How does a small protein grip a surface that is greasy in the middle and positively charged around it? That is the problem here. The target, a bacterial DUF4160 domain-containing protein, offers leucine and phenylalanine side chains, with arginines and a lysine close by. A binder must cover the grease without leaving those charges badly matched. The binder here is a 64-residue minibinder. Every structure and binding effect below comes from computation; nothing was measured.

Target sequence: MKRGDPYNRGQTFRKQPLLRFLLMPNLSSFYGIKITMNYNDHNPPRIHAEYQDYEAIIMIQTGEVCGQMPKRGLNLIWEWLDLHQSELLENWENARQRKPLNRIDPLP
Starting binder, the first incumbent: ERLREILEFFYNYYPGFREYYYRFLEDGGSEEEFREAFEEVFRYFGFEEAAEEFYRIFIEEVNQ

Co-folded model of the target and the binder:
Amino acid sequence: MKRGDPYNRGQTFRKQPLLRFLLMPNLSSFYGIKITMNYNDHNPPRIHAEYQDYEAIIMIQTGEVCGQMPKRGLNLIWEWLDLHQSELLENWENARQRKPLNRIDPLP
Amino acid sequence: ERLREILEFFYNYYPGFREYYYRFLEDGGSEEEFREAFEEVFRYFGFEEAAEEFYRIFIEEVNQ
């Protein structure tokens, strides 16, 4: 089966409501992982990660995980988190103040 | 005051509006569909009276 099947099985962007997009921005993507931050989340500071059909919440300061994520995904997320913790905490503070969030470089 | 509050809201969210606008249109969305979504966001934040004017401002700015 060729890539580029006209019946694309991934998400179509236009079906995502604008409001949800604004309140759950995508901060980075790497190795099939999407990292988002939700303006409406509670403390402590956290990010959301999606990988394949898995979703998890990761605490920015402790690396604690809530949800389901394969070990390969977790290792990549933790490595990225260690590199960008201060940028993520800055984004967290911006989210509390309803300010735009900055995109963060992907894991090399 | 009220206008300052709306301006702060609009420009705080402007990068997100802009990114969505381009990606939404690229994925086959129409400007009319985007306009409706744009106004829904203003309603959600309680700024519905400014929605039409700020939509025109947005379109002018994004087309520069």
């Amino acid at each position: 089966m060729k890539r580029g099947d006209p019946y694309n099985r991934g998400q179509t962007f236009r079906k995502q409501p604008l409001l949800r997009f604004l309140l759950m921005p995508n901060l980075s993507s790497f190795y099939g992982i999407k990292i988002t931050m939700n303006y409406n989340d509670h403390n402590p500071p956290r990010i959301h990660a999606e990988y394949q059909d898995y979703e998890a919440i990761i605490m920015i300061q402790t690396g604690e995980v809530c949800g389901q994520m394969p070990k390969r995904g977790l290792n990549l997320i933790w490595e990225w988190l260690d590199l960008h913790q201060s940028e993520l905490l800055e984004n967290w503070e911006n989210a509390r103040q309803r300010k735009p969030l900055n995109r963060i470089d992907p894991l090399p | 005051e009220r206008l300052r509050e709306i301006l702060e809201f609009f420009y705080n969210y402007y990068p997100g509006f802009r990114e969505y606008y381009y990606r939404f249109l690229e994925d086959g969305g129409s400007e009319e569909e985007f306009r409706e979504a744009f106004e829904e966001v203003f309603r959600y934040f309680g700024f519905e009276e400014a929605a039409e004017e700020f939509y025109r401002i947005f379109i002018e700015e994004v087309n520069q």

On the target, the grease is Phe13, Leu18, Leu19, Phe21, Leu22 and Leu23; the charges are Arg14, Arg98, Lys99 and Arg103. Binder helices 1 and 2 do most of the touching. Each step tests substitutions on the incumbent, which changes only when a variant is predicted to be better.

Step 1: positions 11, 19 and 45

Y11W changes a helix 1 residue without steady target contact. E19D shortens a helix 1 acid that lies on target Phe21 and forms a salt bridge with Arg103. F45Y adds a hydroxyl to a helix 2 ring lightly touching Leu19 and Leu23. Can the shorter acid do the same job?

Prediction: affinity is about the same, and the incumbent stays. Asp19 loses both contacts, while Tyr45 grazes Leu23 and Arg98. The contacts don't explain why the loss costs so little.

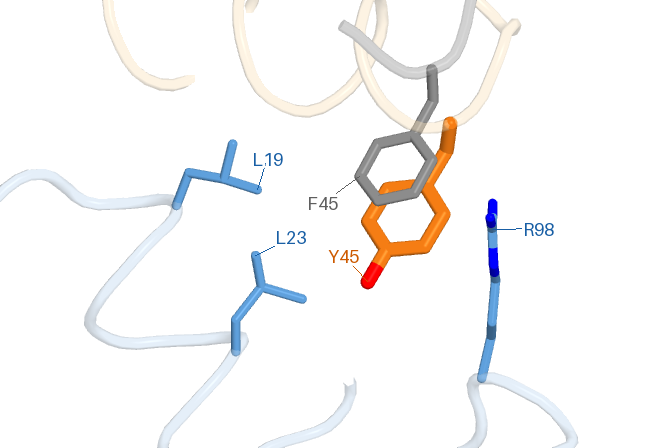
F45Y, with the old side chain gray, the new one orange and target residues Leu19, Leu23 and Arg98 blue. In every panel, a dashed line is a polar contact in that particular model; only those that persist from model to model count as bonds in the text.

Step 2: positions 12, 23 and 24

Three helix 1 substitutions come together. N12L replaces a residue brushing Arg98 and Pro100; R23V removes a positive charge that lies on Phe13 but near Arg103; F24D swaps a ring resting on Arg14 for an acid. Does charge beat an aromatic face beside Arg14?

Prediction: the set is expected to reduce affinity, so the incumbent stays. The variant's pose is too uncertain to read new contacts. One inference is that Asp24 gives up too much of the ring's surface.

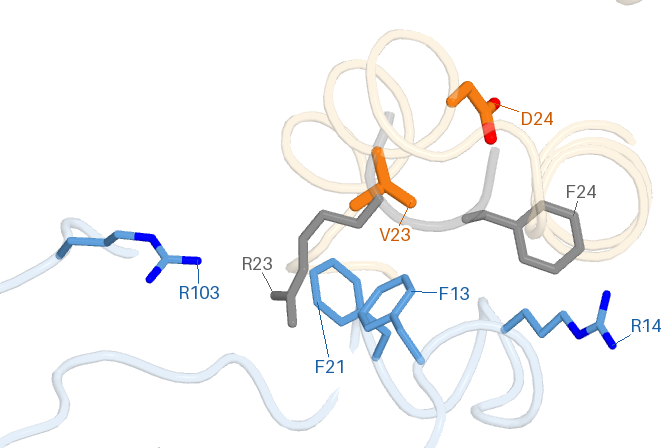
F24D and R23V, laid onto the earlier design's pose, near Phe13, Arg14, Phe21 and Arg103.

Step 3: positions 27 and 38

At the end of helix 1, the Asp27 side chain hydrogen-bonds to the backbone of target Phe13 and Arg14 and lies against both. D27Q lengthens it. F38A trims a helix 2 ring that lightly touches Leu18. Will a longer polar side chain serve as well?

Prediction: the modelled interface deteriorates, and neither substitution is kept. No new contacts can be trusted. Perhaps the longer Gln27 cannot keep the hydrogen bonds of Asp27, though F38A may share the blame.

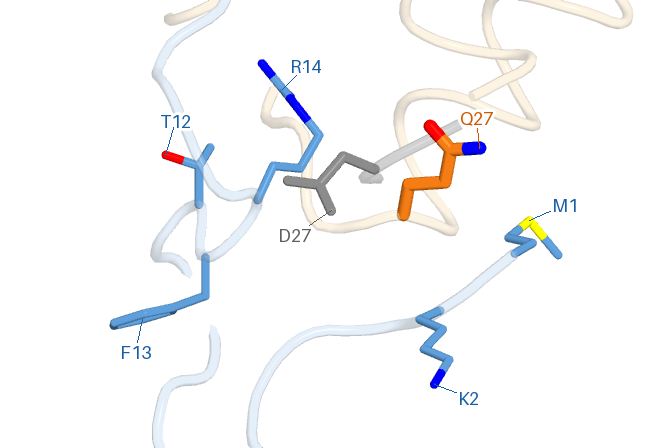
D27Q beside target Met1, Lys2, Thr12, Phe13 and Arg14.

Step 4: positions 19 and 24

E19Y trades the acid that pairs with Arg103 and covers Phe21 for an aromatic. F24I trades the ring on Arg14 for a branched aliphatic. Both sit on helix 1. Can added grease replace a charge?

Prediction: computed binding goes down, and the incumbent remains. The model doesn't settle on a reliable arrangement. A likely factor is that Tyr19 has no negative charge to offer Arg103, but the two changes are not separated.

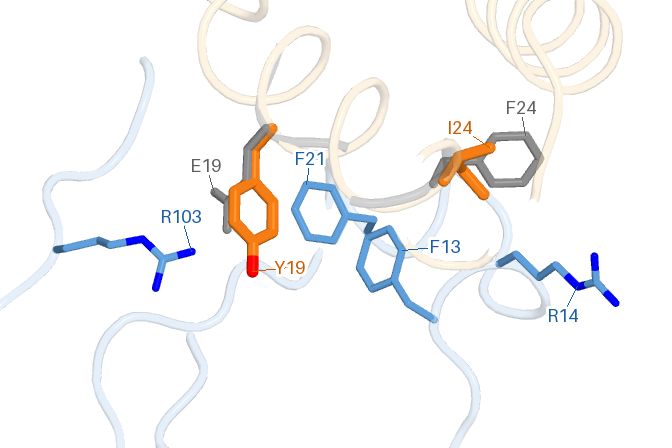
E19Y and F24I, laid onto the earlier design's pose, near Phe13, Arg14, Phe21 and Arg103.

Step 5: positions 17 and 19

On helix 1, Phe17 covers target Leu18 and Leu22, and Glu19 holds Phe21 and Arg103. F17S and E19A shrink both. How much does the site depend on these side chains?

Prediction: the pair is computed to be unfavorable and is dropped. Its contacts cannot be read with confidence. Small, polar Ser17 probably covers the leucines poorly, although E19A also removes a charge.

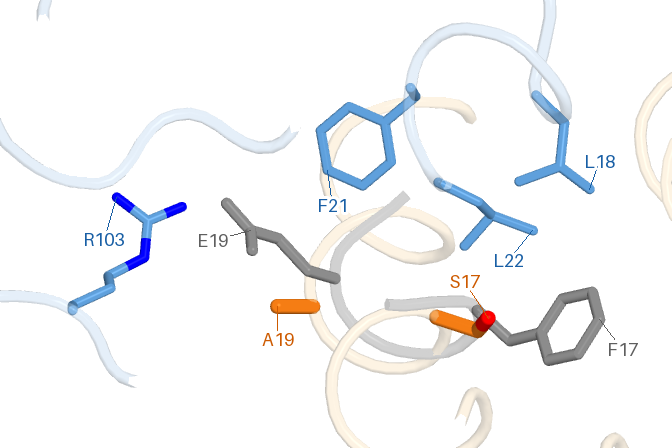
F17S and E19A, laid onto the earlier design's pose, near Leu18, Phe21, Leu22 and Arg103.

Step 6: positions 23, 24 and 45

R23V and F24I alter the helix 1 residues on Phe13 and Arg14. F45Q replaces the helix 2 ring that skims Leu19 and Leu23. Does a polar side chain suit that edge?

Prediction: affinity is lower, and the incumbent stands. The new contacts remain unresolved. Gln45 may be too polar for its leucine neighbors, but any of the three could be responsible.

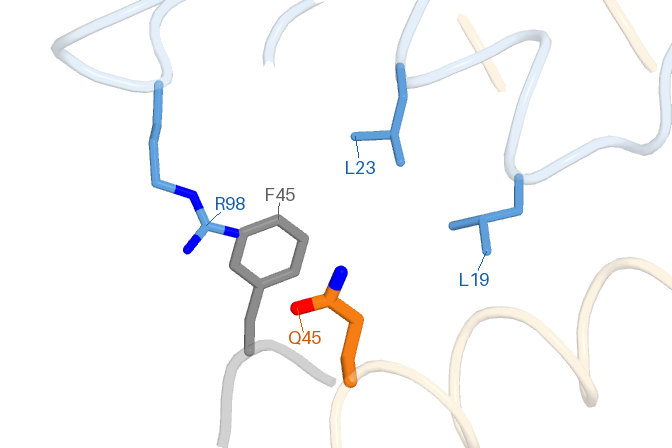
F45Q near target Leu19, Leu23 and Arg98.

Step 7: positions 12, 19 and 44

N12Q lengthens the helix 1 residue near Arg98 and Pro100. E19F replaces the acid facing Phe21 and Arg103 with a ring. Y44H changes a helix 2 aromatic resting on Leu19. Might Phe19 gain more from Phe21 than it loses at Arg103?

Prediction: the combination is expected to reduce affinity and goes no further. Its pose is not dependable. Losing the charge opposite Arg103 is a plausible cause, not an isolated one.

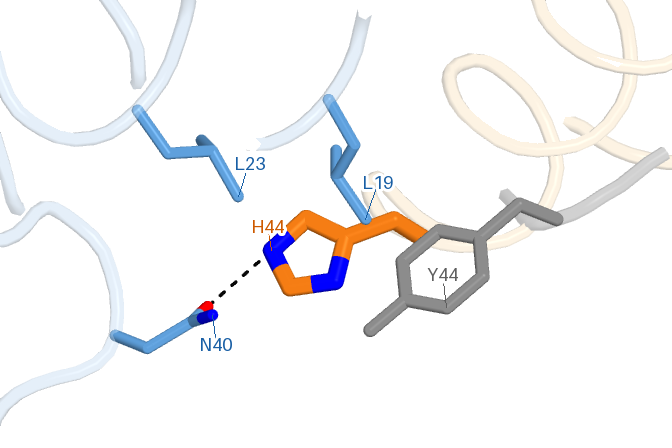
Y44H near target Leu19, Leu23 and Asn40.

Step 8: positions 12 and 16

N12L puts an aliphatic side chain near Arg98 and Pro100. G16N gives a side chain to a helix 1 glycine that only skims Phe21 and Leu22. Do more contacts mean tighter binding?

Prediction: predicted affinity barely moves, so the incumbent stays. Leu12 now rests on Pro100 and Leu101, and Asn16 on Leu22. The contacts look fuller, yet they don't explain the lack of gain.

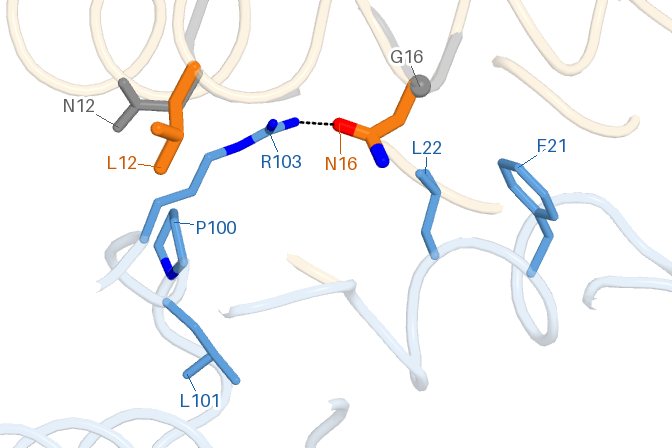
N12L and G16N, with the old binder laid onto the new pose, near Phe21, Leu22, Pro100, Leu101 and Arg103.

Step 9: positions 16, 37 and 44

G16Y puts a large ring where glycine skims Phe21 and Leu22. A37F does likewise at a helix 2 alanine lying on Leu18. Y44L removes the ring on Leu19. Is there room for the new bulk?

Prediction: the modelled interface deteriorates, leaving the incumbent unchanged. No firm contacts emerge. Two large rings at formerly small positions may be hard to fit, though Y44L is also a suspect.

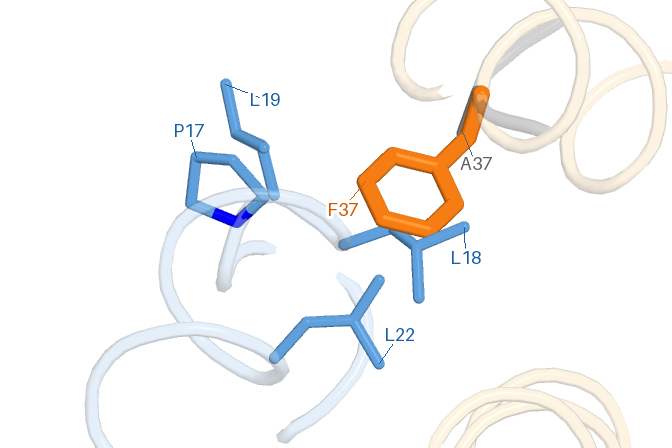
A37F, laid onto the earlier design's pose, near Pro17, Leu18, Leu19 and Leu22.

Step 10: positions 34 and 41

Both residues are on helix 2. Phe34 lightly touches Leu18, while Val41 sits among Leu18, Leu19 and Leu22. F34A and V41A trim them. Does the site miss the lost bulk?

Prediction: the trimmed variant is computed to be unfavorable and is set aside. Its pose is unclear. Ala41 probably offers the leucines less greasy surface, but F34A may contribute.

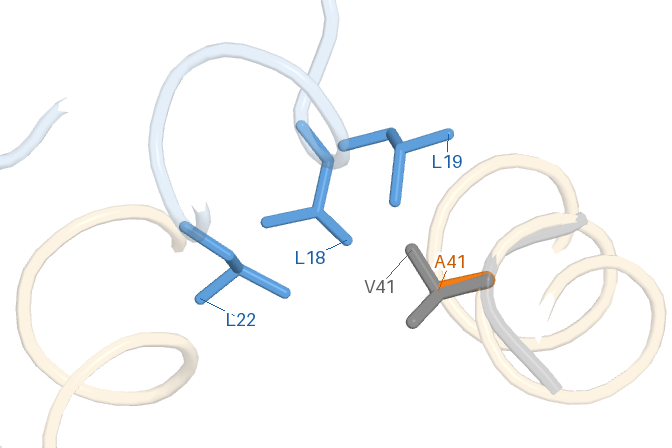
V41A, laid onto the earlier design's pose, near Leu18, Leu19 and Leu22.

Step 11: positions 13, 24 and 27

Y13W enlarges a helix 1 ring lying on Leu22. F24Y adds a hydroxyl to the ring on Arg14. D27S shortens the side chain hydrogen-bonded to the backbone of Phe13 and Arg14. What happens when one contact grows and another shrinks?

Prediction: the trio is expected to enhance affinity and becomes the incumbent. Trp13 touches Leu22, Tyr39, Lys99 and Pro100; Tyr24 stays on Arg14; Ser27 meets Gly10 and Arg14. Gly28 loses its backbone hydrogen bond to Arg14. Trp13's broader aromatic surface probably helps, but the gain belongs to the set.

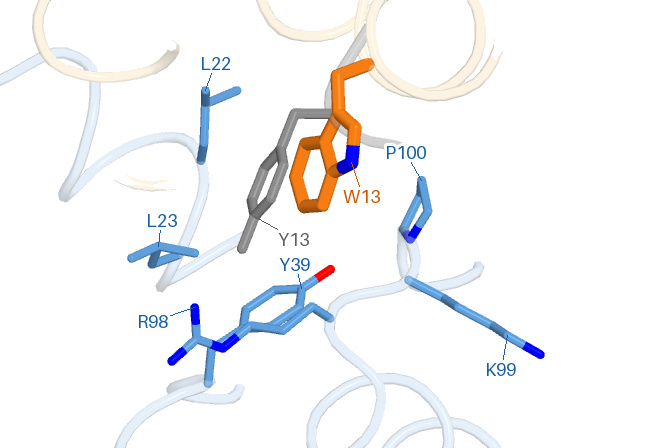
Y13W near target Leu22, Leu23, Tyr39, Arg98, Lys99 and Pro100.

Step 12: positions 13, 19 and 29

W13F shrinks the new ring over Leu22, Tyr39, Lys99 and Pro100. E19K reverses the charge of the residue on Phe21. G29W fills a loop position that grazes Arg14. Will Phe13 on the binder cover enough?

Prediction: computed binding goes down by a large margin, and the incumbent stays. The contacts cannot be read. Phe13 likely covers less surface than tryptophan, but the blame remains shared.

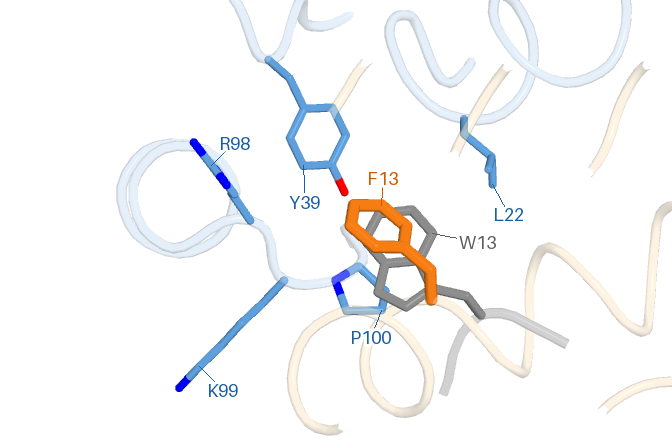
W13F near target Leu22, Tyr39, Arg98, Lys99 and Pro100.

Step 13: positions 16 and 37

G16A adds a methyl group beside Phe21 and Leu22. A37Q gives helix 2 a longer, polar side chain over Leu18. Can polarity work next to a leucine?

Prediction: affinity is higher, and both substitutions are carried forward. Ala16 still only grazes its neighbors. Gln37 keeps contact with Leu18 and its side chain hydrogen-bonds to that residue's backbone, a likely benefit. Glu19 also regains its salt bridge with Arg103.

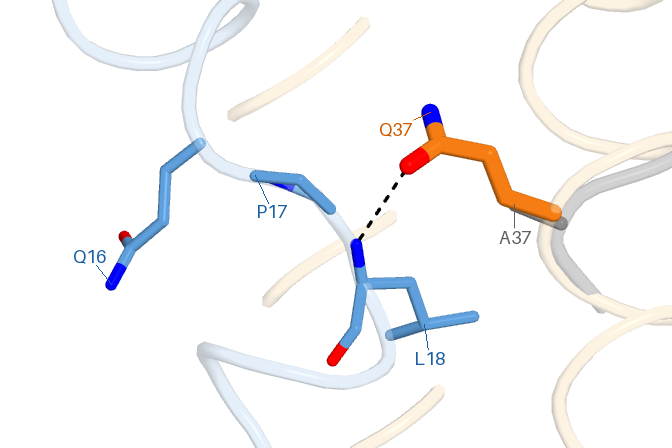
A37Q near target Gln16, Pro17 and Leu18.

Step 14: positions 19 and 24

E19K reverses the helix 1 charge now paired with Arg103 and resting on Phe21. Y24Q replaces the ring on Arg14 with a polar chain. Can Lys19 survive on its contact with Phe21?

Prediction: the modelled interface deteriorates, and the incumbent is retained. Lys19 still touches Phe21 but sits near like-charged Arg103, probably a penalty. Gln24 finds no steady contact. Glu40 gains Leu19, while Phe17 loses Leu22, and Tyr20 and Arg23 both lose Phe13.

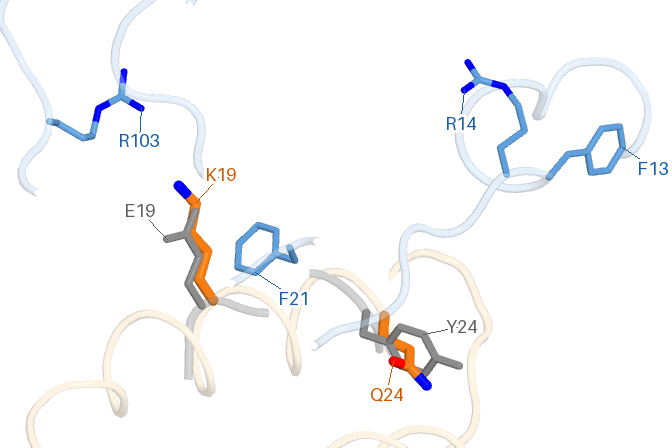
E19K and Y24Q near target Phe13, Arg14, Phe21 and Arg103.

Step 15: positions 12, 20 and 30

N12D adds an acid to a helix 1 position resting on Pro100. Y20F removes a hydroxyl from a ring lying among Phe13, Pro17, Leu18 and Phe21, whose side chain also hydrogen-bonds to the backbone of Gln16 and Leu18. S30T alters a loop residue without steady contact. Is that hydroxyl essential?

Prediction: this set is computed to be favorable and becomes the incumbent. Phe20 keeps the greasy contacts and touches Gln16. Asp12 stays on Pro100 and forms a salt bridge with Lys99; Glu33 gains one with Arg14. The new charge pairs may outweigh the lost hydrogen bonds.

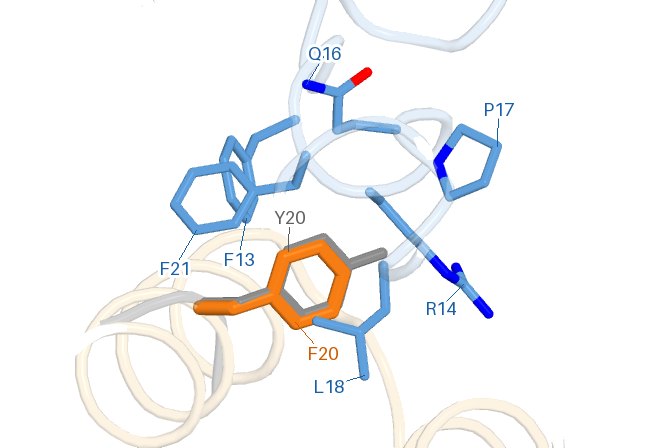
Y20F near target Phe13, Arg14, Gln16, Pro17, Leu18 and Phe21.

Step 16: positions 17 and 40

F17Q makes the helix 1 residue over Leu18 and Leu22 polar. E40A trims a helix 2 acid that skims Leu19. Can glutamine stand in for the ring?

Prediction: predicted affinity is much lower, and the incumbent holds. No contacts can be assigned safely. Gln17 is probably a poor match for two leucines, though E40A is not ruled out.

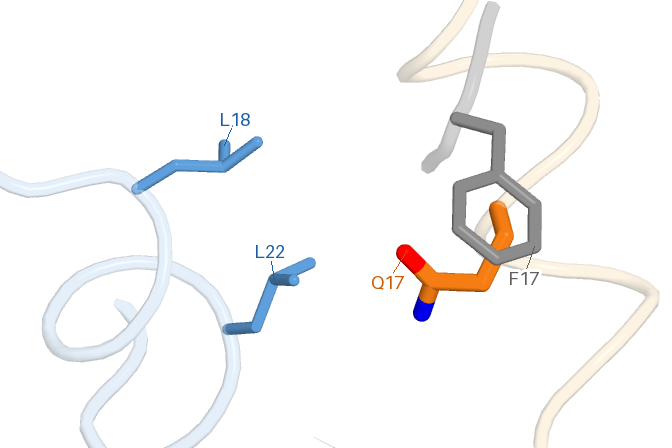
F17Q near target Leu18 and Leu22.

Step 17: positions 34, 38 and 55

F34Y and F38W alter helix 2 rings that lightly touch Leu18. Y55F changes a helix 3 residue away from the target. Does a different aromatic edge matter?

Prediction: affinity is about the same, so the incumbent stays. Tyr34 sits more firmly on Leu18, Trp38 still skims it, and Glu40 gains Leu19. However, Asp12 loses Lys99 and Phe17 loses Leu18. These changes may offset one another.

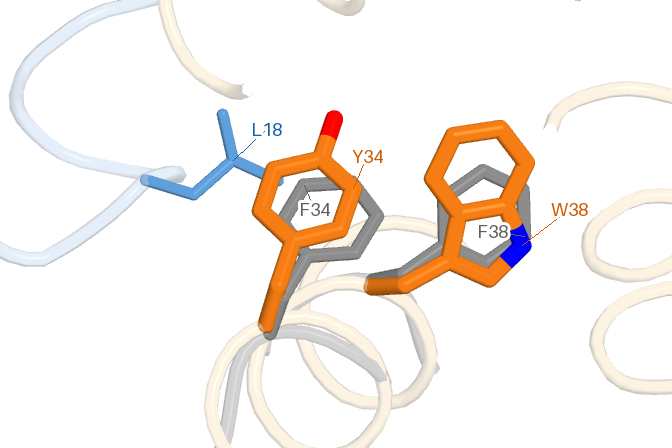
F34Y and F38W near target Leu18.

The overall best

The incumbent from step 15 is the final design, with predicted affinity far higher than the start's.

Final binder: ERLREILEFFYDWYPAFREFYYRYLESGGTEEEFREQFEEVFRYFGFEEAAEEFYRIFIEEVNQ

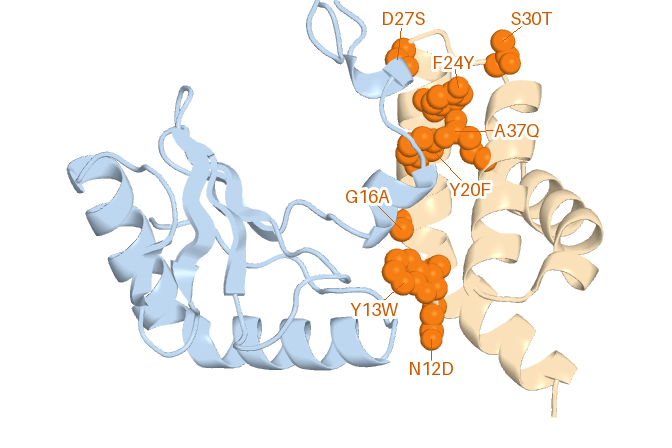
The whole final complex, target pale blue and binder pale orange, with side chains that differ from the start as orange spheres.

What this target wants from a binder

The predictions favor a greasy core edged with acids. On helix 1, Phe17 and Phe20 cover the target's leucines and phenylalanines, and Val41 and Tyr44 continue that cover from helix 2. Polar replacements at 17 and trimming at 41 appear only in weaker sets. At 13, a broad tryptophan looks best, spanning Leu22, Tyr39, Lys99 and Pro100.

Charge needs matching. Glu19 suits Arg103: neutral or positive replacements always come with lower predicted affinity, while aspartate is tolerated in one mixed set. Asp12 can pair with Lys99, and Glu33 with Arg14. Position 24 favors an aromatic against Arg14; aspartate, isoleucine and glutamine all appear in losing sets.

Polar side chains help where they can reach the target's backbone, as Gln37 and Ser27 do. Avoid large rings at 16 and 37, and lysine at 19. Most substitutions were tested together, so these are leads to test singly, not settled rules.